# A nanobody against a peptidase M15A domain

An arginine on a helix was the most distinctive residue of this site, a long, charged side chain among small threonines and alanines. The target was a peptidase M15A C-terminal domain-containing protein from Betaproteobacteria, possibly represented by just one domain, and the binder was a 121-residue nanobody. All structures and binding outcomes here were computed, and none was measured.

Target sequence: MNTSPQLSPHFSLREFTASQTAALYNIDNSLPVNMLENAAYTCEQLEKVRAILGNNPLIITSGWRNPALNKAVGGSASSDHATARAVDIRCPKFGTARTIARTLAASNIEFDQLILESPTLPSAWVHIGFRKGANRRQVLTKFAGNKTYFAGIK

Starting nanobody: EVQLVESGGGLVQAGGFLRLSCELRGSTLGNPYMAWFRQAPGKEREFVAGMDEGTRYAEFVKGRFTISRDNAKSTVYLQMSSLKPEDTAIYFCARENTDENLTPGAPLFYWGRGTQVTVSS

Numbering ran sequentially along each chain, without an antibody scheme. The arginine was target R102, and its helix also carried T99, T103, A105 and A106. The nanobody met this face with all three CDRs and with framework residues F37, R45, F47 and W111. Every substitution below was in the binder, and each mutant was compared with its parent, the best design up to that point.

## CDR2 and its neighbors

Consider R56F+A58G+E59L, all in CDR2. R56 had lain against target F94 and T99, hydrogen bonding to the F94 backbone. A58 had grazed target G54, and E59 had hydrogen bonded to target N55. Predicted binding improved greatly, and this mutant became the parent. F56 packed against target F94, G95 and T99, L59 against G54 and N55, and G58 remained peripheral. Nonpolar packing may have suited these loops better than charged groups that were costly to strip of water, though no single substitution could take the credit.

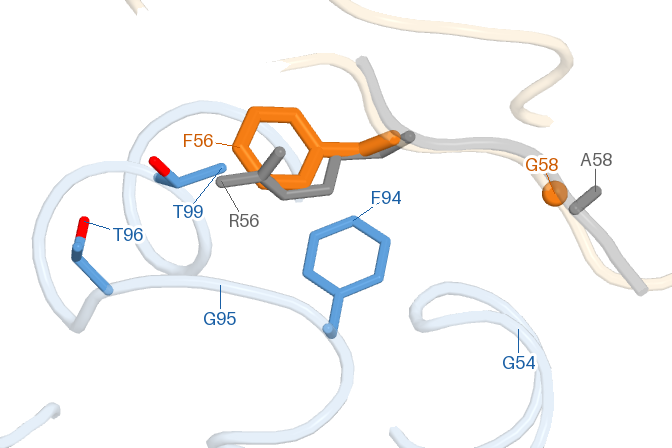
R56F and A58G near target G54, F94, G95 and T99, with old side chains in gray, new ones in orange and target residues in blue. These views use one predicted model apiece and draw its polar contacts as dashes; the text goes by what most predictions agree on, which may be fewer bonds.

Y33F+F56W altered two aromatics. Y33, in CDR1, had packed on target R102 and T103 and hydrogen bonded to T103, while F56 had covered F94, G95 and T99. The mutant was predicted to lose much of its affinity, and no reliable binding arrangement emerged. The larger indole may have fitted poorly beside target F94, but the missing tyrosine hydroxyl could also have mattered.

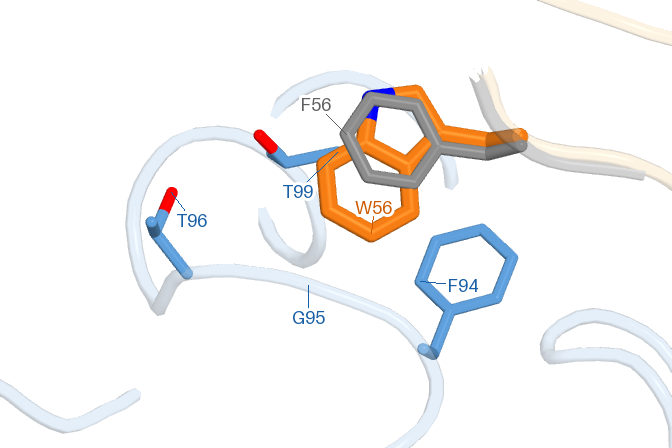
F56W laid onto the parent's pose, beside target F94, G95, T96 and T99.

T55P replaced a CDR2 threonine that had no persistent contact with the target. Against the parent, it was computed to bind far worse. The proline made no steady contact either, but neighboring F56 lost touch with target G95. Proline restricts the backbone and lacks an amide hydrogen, so it plausibly disturbed the loop that presented F56.

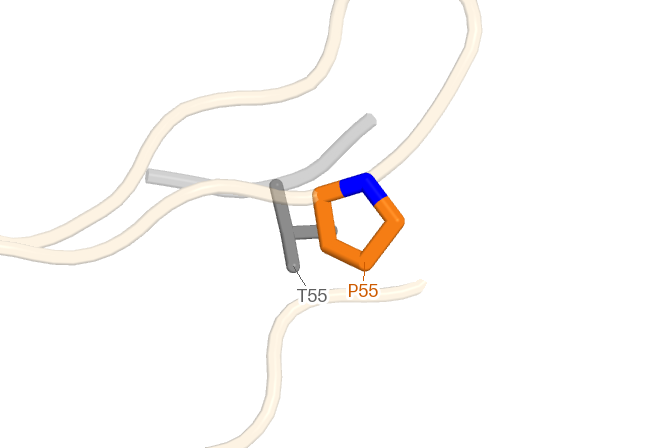
T55P, with no target residue close enough to be drawn.

In D52T+F56W+D99E, binder D52 of CDR2 had held a hydrogen bond to target T99 and a salt bridge to R102. F56 had rested on the F94 patch, and D99 in CDR3 had only brushed target K154. The result was a large predicted affinity loss, and the complex could not be modelled with confidence. Tryptophan at 56 again came under suspicion, although removing an acid from beside R102 offered another explanation.

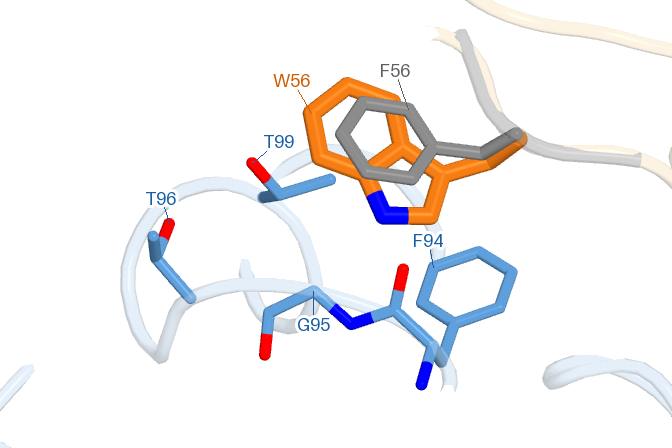
F56W superimposed on the parent's pose near target F94, G95, T96 and T99.

## Around the target arginine

Consider E96D+N101E, both in CDR3. E96 had packed against target R102 and formed a salt bridge with it, whereas N101 had no lasting contact. The pair improved predicted binding and was carried forward. D96 kept both interactions, and E101 stayed clear of the target. Elsewhere, binder D52 lost its salt bridge to R102 and F56 its contact with G95. The shorter acid may have held the arginine in a better position, but the contacts did not explain the gain, and a contribution from N101E remained possible.

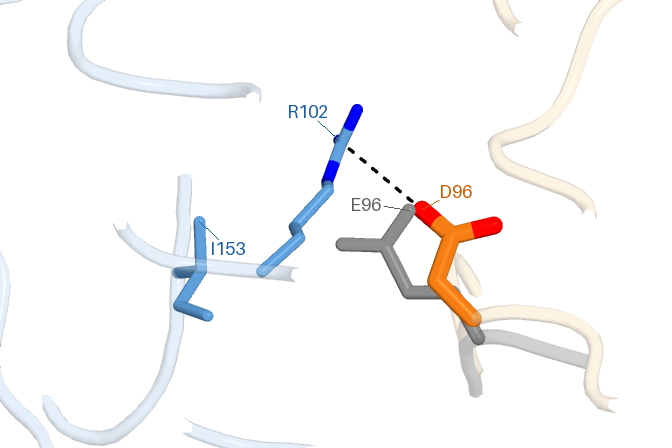
E96D with target R102 and I153.

D52W+L59Y enlarged two CDR2 residues. D52 had still been hydrogen bonding to target T99, and L59 had packed on G54 and N55. This mutant was expected to bind much more weakly and had no dependable pose. A bulky indole in place of a small polar group could have crowded the helix, though the tyrosine was not tested separately.

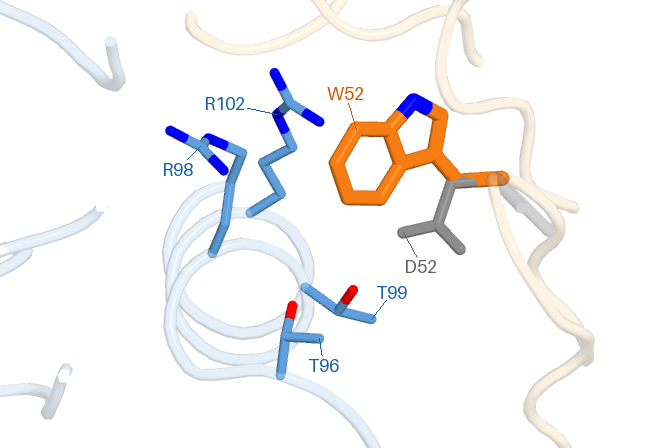
D52W laid onto the parent's pose, near target T96, R98, T99 and R102.

L102R changed a CDR3 leucine that had lightly touched A151, G152 and K154 at the target's C-terminus. Computed binding fell far below the parent's. The new arginine found no stable partner. Repulsion from target K154 or a change in loop shape was conceivable, but such sparse contacts left the size of the loss unexplained.

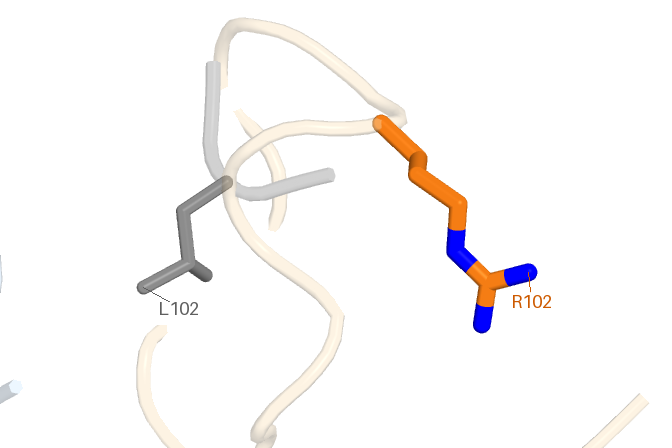
L102R with the old binder laid onto the new pose and no target residue near enough to be drawn.

D96E+F109L involved two CDR3 contacts with target R102: D96 had formed the salt bridge, and F109 had packed on the arginine, A105 and A106. Predicted affinity dropped sharply, with no trustworthy pose. Glutamate at 96 had been compatible with a docked complex in earlier parents, which made F109L the likelier cause. Leucine kept the hydrophobicity but lacked a flat ring to lay against the helix.

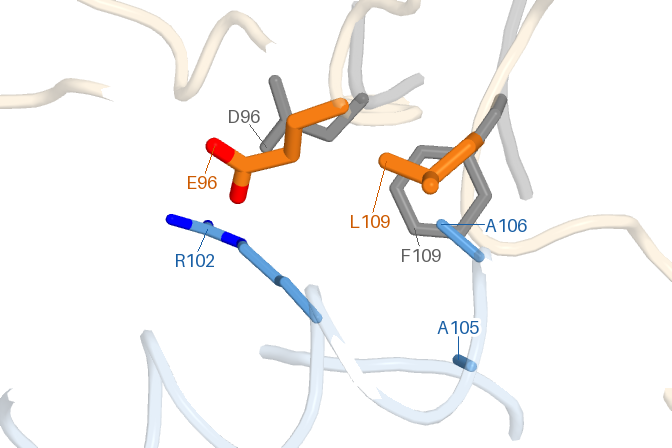
F109L and D96E superimposed on the parent's pose beside target R102, A105 and A106.

Consider G58D+F109L, which paired the same replacement of the ring over target R102, A105 and A106 with an acid where glycine had skimmed target G54. Predicted binding worsened greatly, and again the binder could not be placed reliably. The shared leucine strengthened the inference that F109 mattered, although aspartate at 58 might have done its own harm.

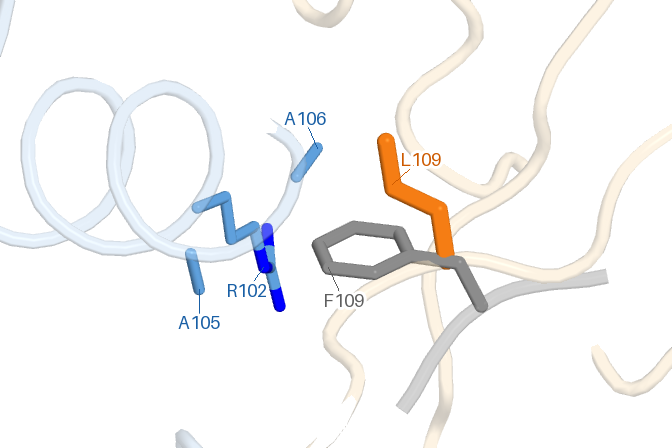
F109L laid onto the parent's pose at target R102, A105 and A106.

## CDR1 and CDR3 along the helix

Y33L+D96S+L108G replaced the ring on target R102 and T103, the acid paired with R102, and a CDR3 leucine resting on target V139. The mutant was predicted to lose a great deal of affinity. It docked differently, with L33 on target A51, S96 just reaching N55, and the G108 backbone hydrogen bonding to N55. Removing several supports together probably left too little to hold the original orientation.

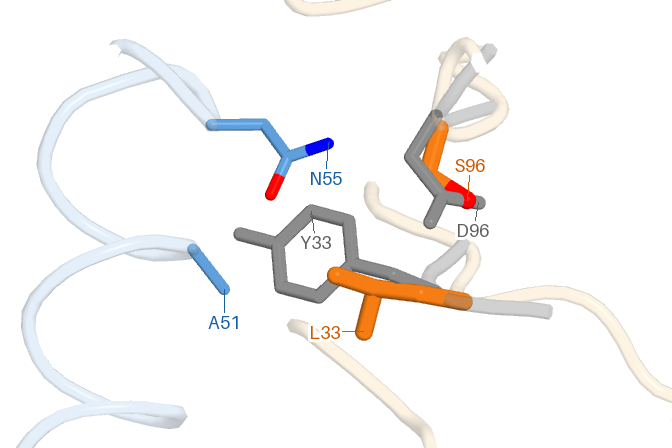
Y33L and D96S with target A51 and N55, the old binder laid onto the new pose.

Y33W alone exchanged the tyrosine that had packed on target R102 and T103 and hydrogen bonded to T103. It was computed to bind better and became the new parent. W33 packed on R102 and A106, and binder E100 gained a backbone hydrogen bond to target K154. The broader ring probably covered the arginine and the nearby alanine well enough to outweigh the lost bond to T103.

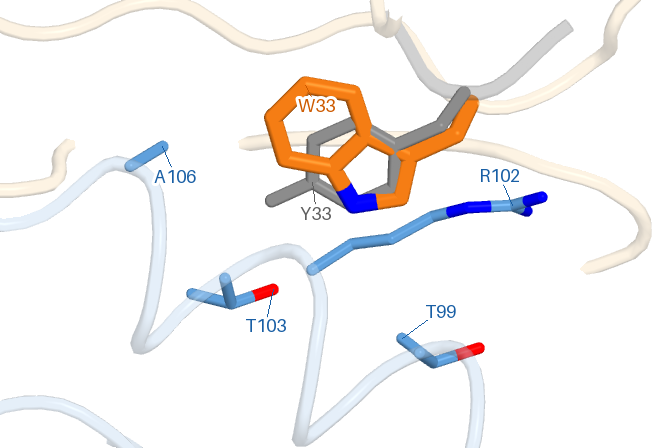
Y33W among target T99, R102, T103 and A106.

In F56Y+L59M+F109D, F56 had contacted target F94 and T99, L59 had contacted N55, and F109 had covered R102, A105 and A106. A large loss of affinity was predicted, and no convincing pose was found. An aspartate near an arginine might seem attractive, but it would also put a charge against two alanines that could not compensate it. The CDR2 substitutions may have added to the loss.

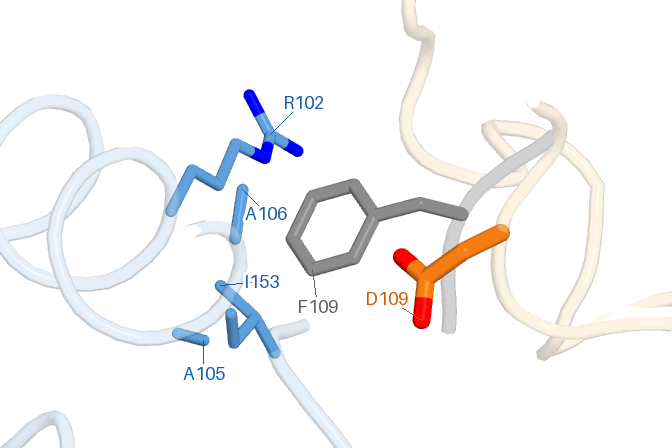
F109D superimposed on the parent's pose near target R102, A105, A106 and I153.

Consider D96T+F109Y, which removed the acid paired with target R102 and added a hydroxyl to the ring over R102, A105 and A106. Modelled binding became far worse. The nanobody moved, putting T96 against target R98 and Y109 against P119 and T120. Keeping an aromatic at 109 was not enough here, perhaps because the salt bridge was gone or the hydroxyl had no room.

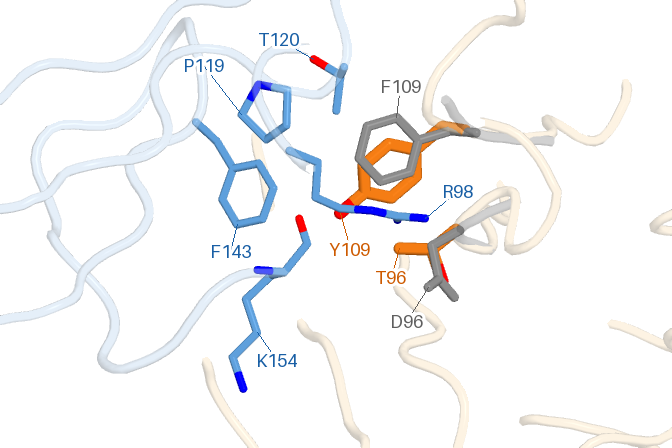
F109Y and D96T with target R98, P119, T120, F143 and K154, the old binder laid onto the new pose.

## The loops flanking the helix

Y57R+D99S+E100Y worked at the margins. Y57 in CDR2 had grazed target G54 and F94, D99 had grazed K154, and E100 had made the backbone hydrogen bond to K154. The mutant was expected to lose substantial affinity. The pose shifted: R57 and S99 made no steady contacts, Y100 packed on target A151 and G152, and L59 left N55. Removing two acids near a lysine while adding an arginine may have been unfavorable, or Y57 may have helped support CDR2.

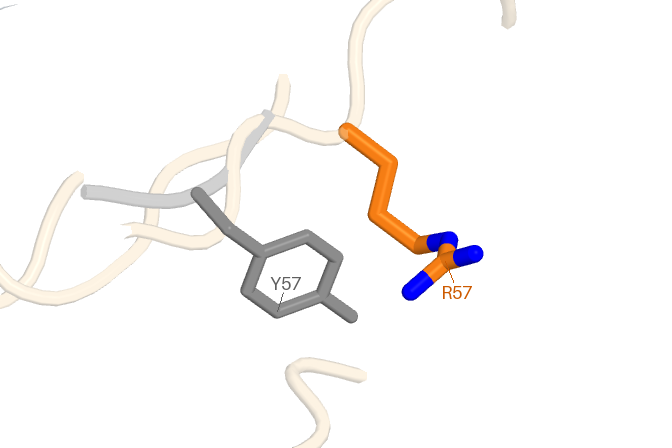
Y57R with the old binder laid onto the new pose and no target residue within drawing range.

F56Y+G58R+F109I altered the rings on target F94 and T99 and on R102, A105 and A106, along with a glycine just touching I52 and G54. It was computed to bind far worse than the parent, and its placement was uncertain. Arginine may have been too large at 58, and branched isoleucine a poor stand-in for a ring, but the effects could not be separated.

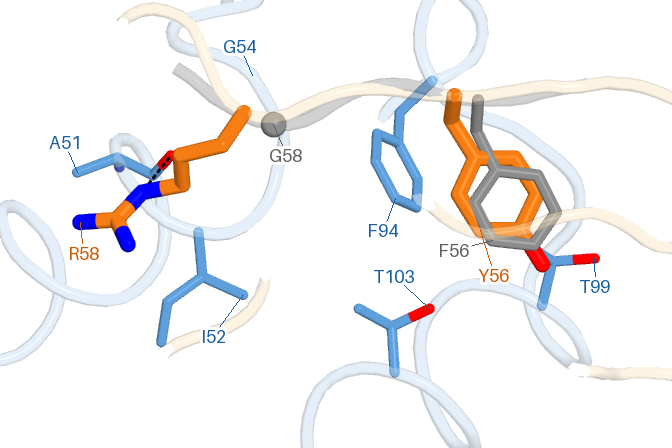
F56Y and G58R near target A51, I52, G54, F94, T99 and T103.

W33Y+G105D reverted the tryptophan on target R102 and A106 and replaced a CDR3 glycine with no regular target contact. The outcome was a large predicted affinity loss. Y33 recovered its packing on R102 and T103 and its hydrogen bond to T103. D105 made no steady contact, and binder R45 switched its hydrogen bond from the side chain of target N108 to its backbone. The loss exceeded the earlier gain from Y33W, suggesting that the glycine also mattered, perhaps for loop shape.

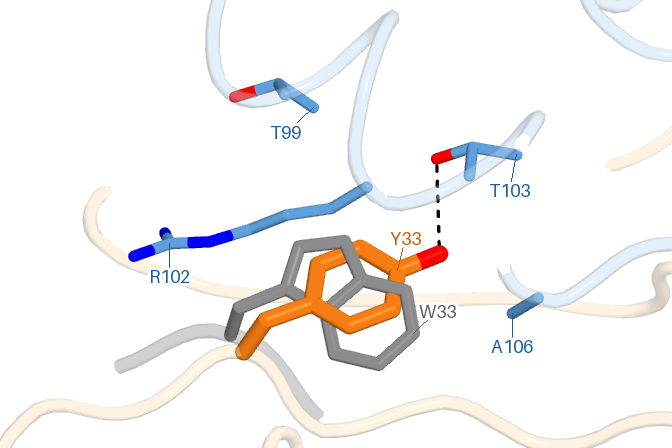
W33Y beside target T99, R102, T103 and A106.

Consider Y57S+L59E+E100P. Y57 had brushed target G54 and F94, L59 had packed on N55, and E100 had bonded through its backbone to K154. Predicted binding deteriorated greatly, with no credible pose. Proline could have distorted CDR3, while the other substitutions stripped nonpolar surface from CDR2.

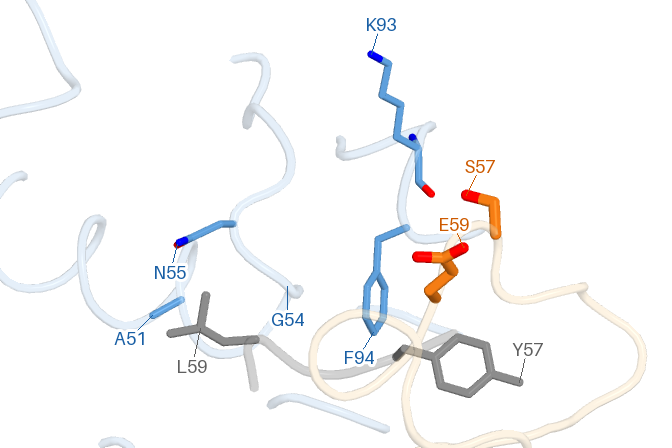
Y57S and L59E laid onto the parent's pose near target A51, G54, N55, K93 and F94.

## What the target wants

The best design was the Y33W mutant, which differed from the start by Y33W+R56F+A58G+E59L+E96D+N101E. It was predicted to bind far better than the starting nanobody, with a confidently modelled interface.

Final nanobody: EVQLVESGGGLVQAGGFLRLSCELRGSTLGNPWMAWFRQAPGKEREFVAGMDEGTFYGLFVKGRFTISRDNAKSTVYLQMSSLKPEDTAIYFCARDNTDEELTPGAPLFYWGRGTQVTVSS

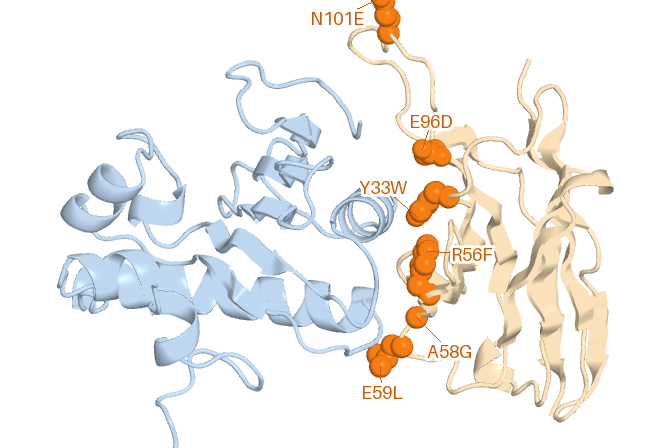
The whole final complex, with the target in pale blue, the binder in pale orange and side chains that differ from the start as orange spheres.

The predictions favored surrounding target R102 with two rings and an acid: tryptophan at binder position 33, phenylalanine at 109 and aspartate at 96. The rings also covered the helix's alanine surface. In CDR2, they favored phenylalanine at 56 against target F94 and T99, together with glycine at 58, leucine at 59 against N55, and the original D52 bonded to T99. Only the preference for tryptophan over tyrosine at 33 was isolated among these.

The framework supplied further contacts that were never varied: F37 and W111 on target A106, F47 on F94 and T103, and R45 bonded to A106 and N108. CDR3 reached target V139 through L108 and K154 through E100.

The predictions argued against proline at binder 55 and arginine at binder 102, even though neither position made much contact. Every mutant that replaced F109, enlarged F56, or removed the acid at 52 or 96 also fared far worse, although always with other substitutions present. Overall, the models favored aromatic packing and a paired charge on the helix, with the supporting loop residues largely preserved.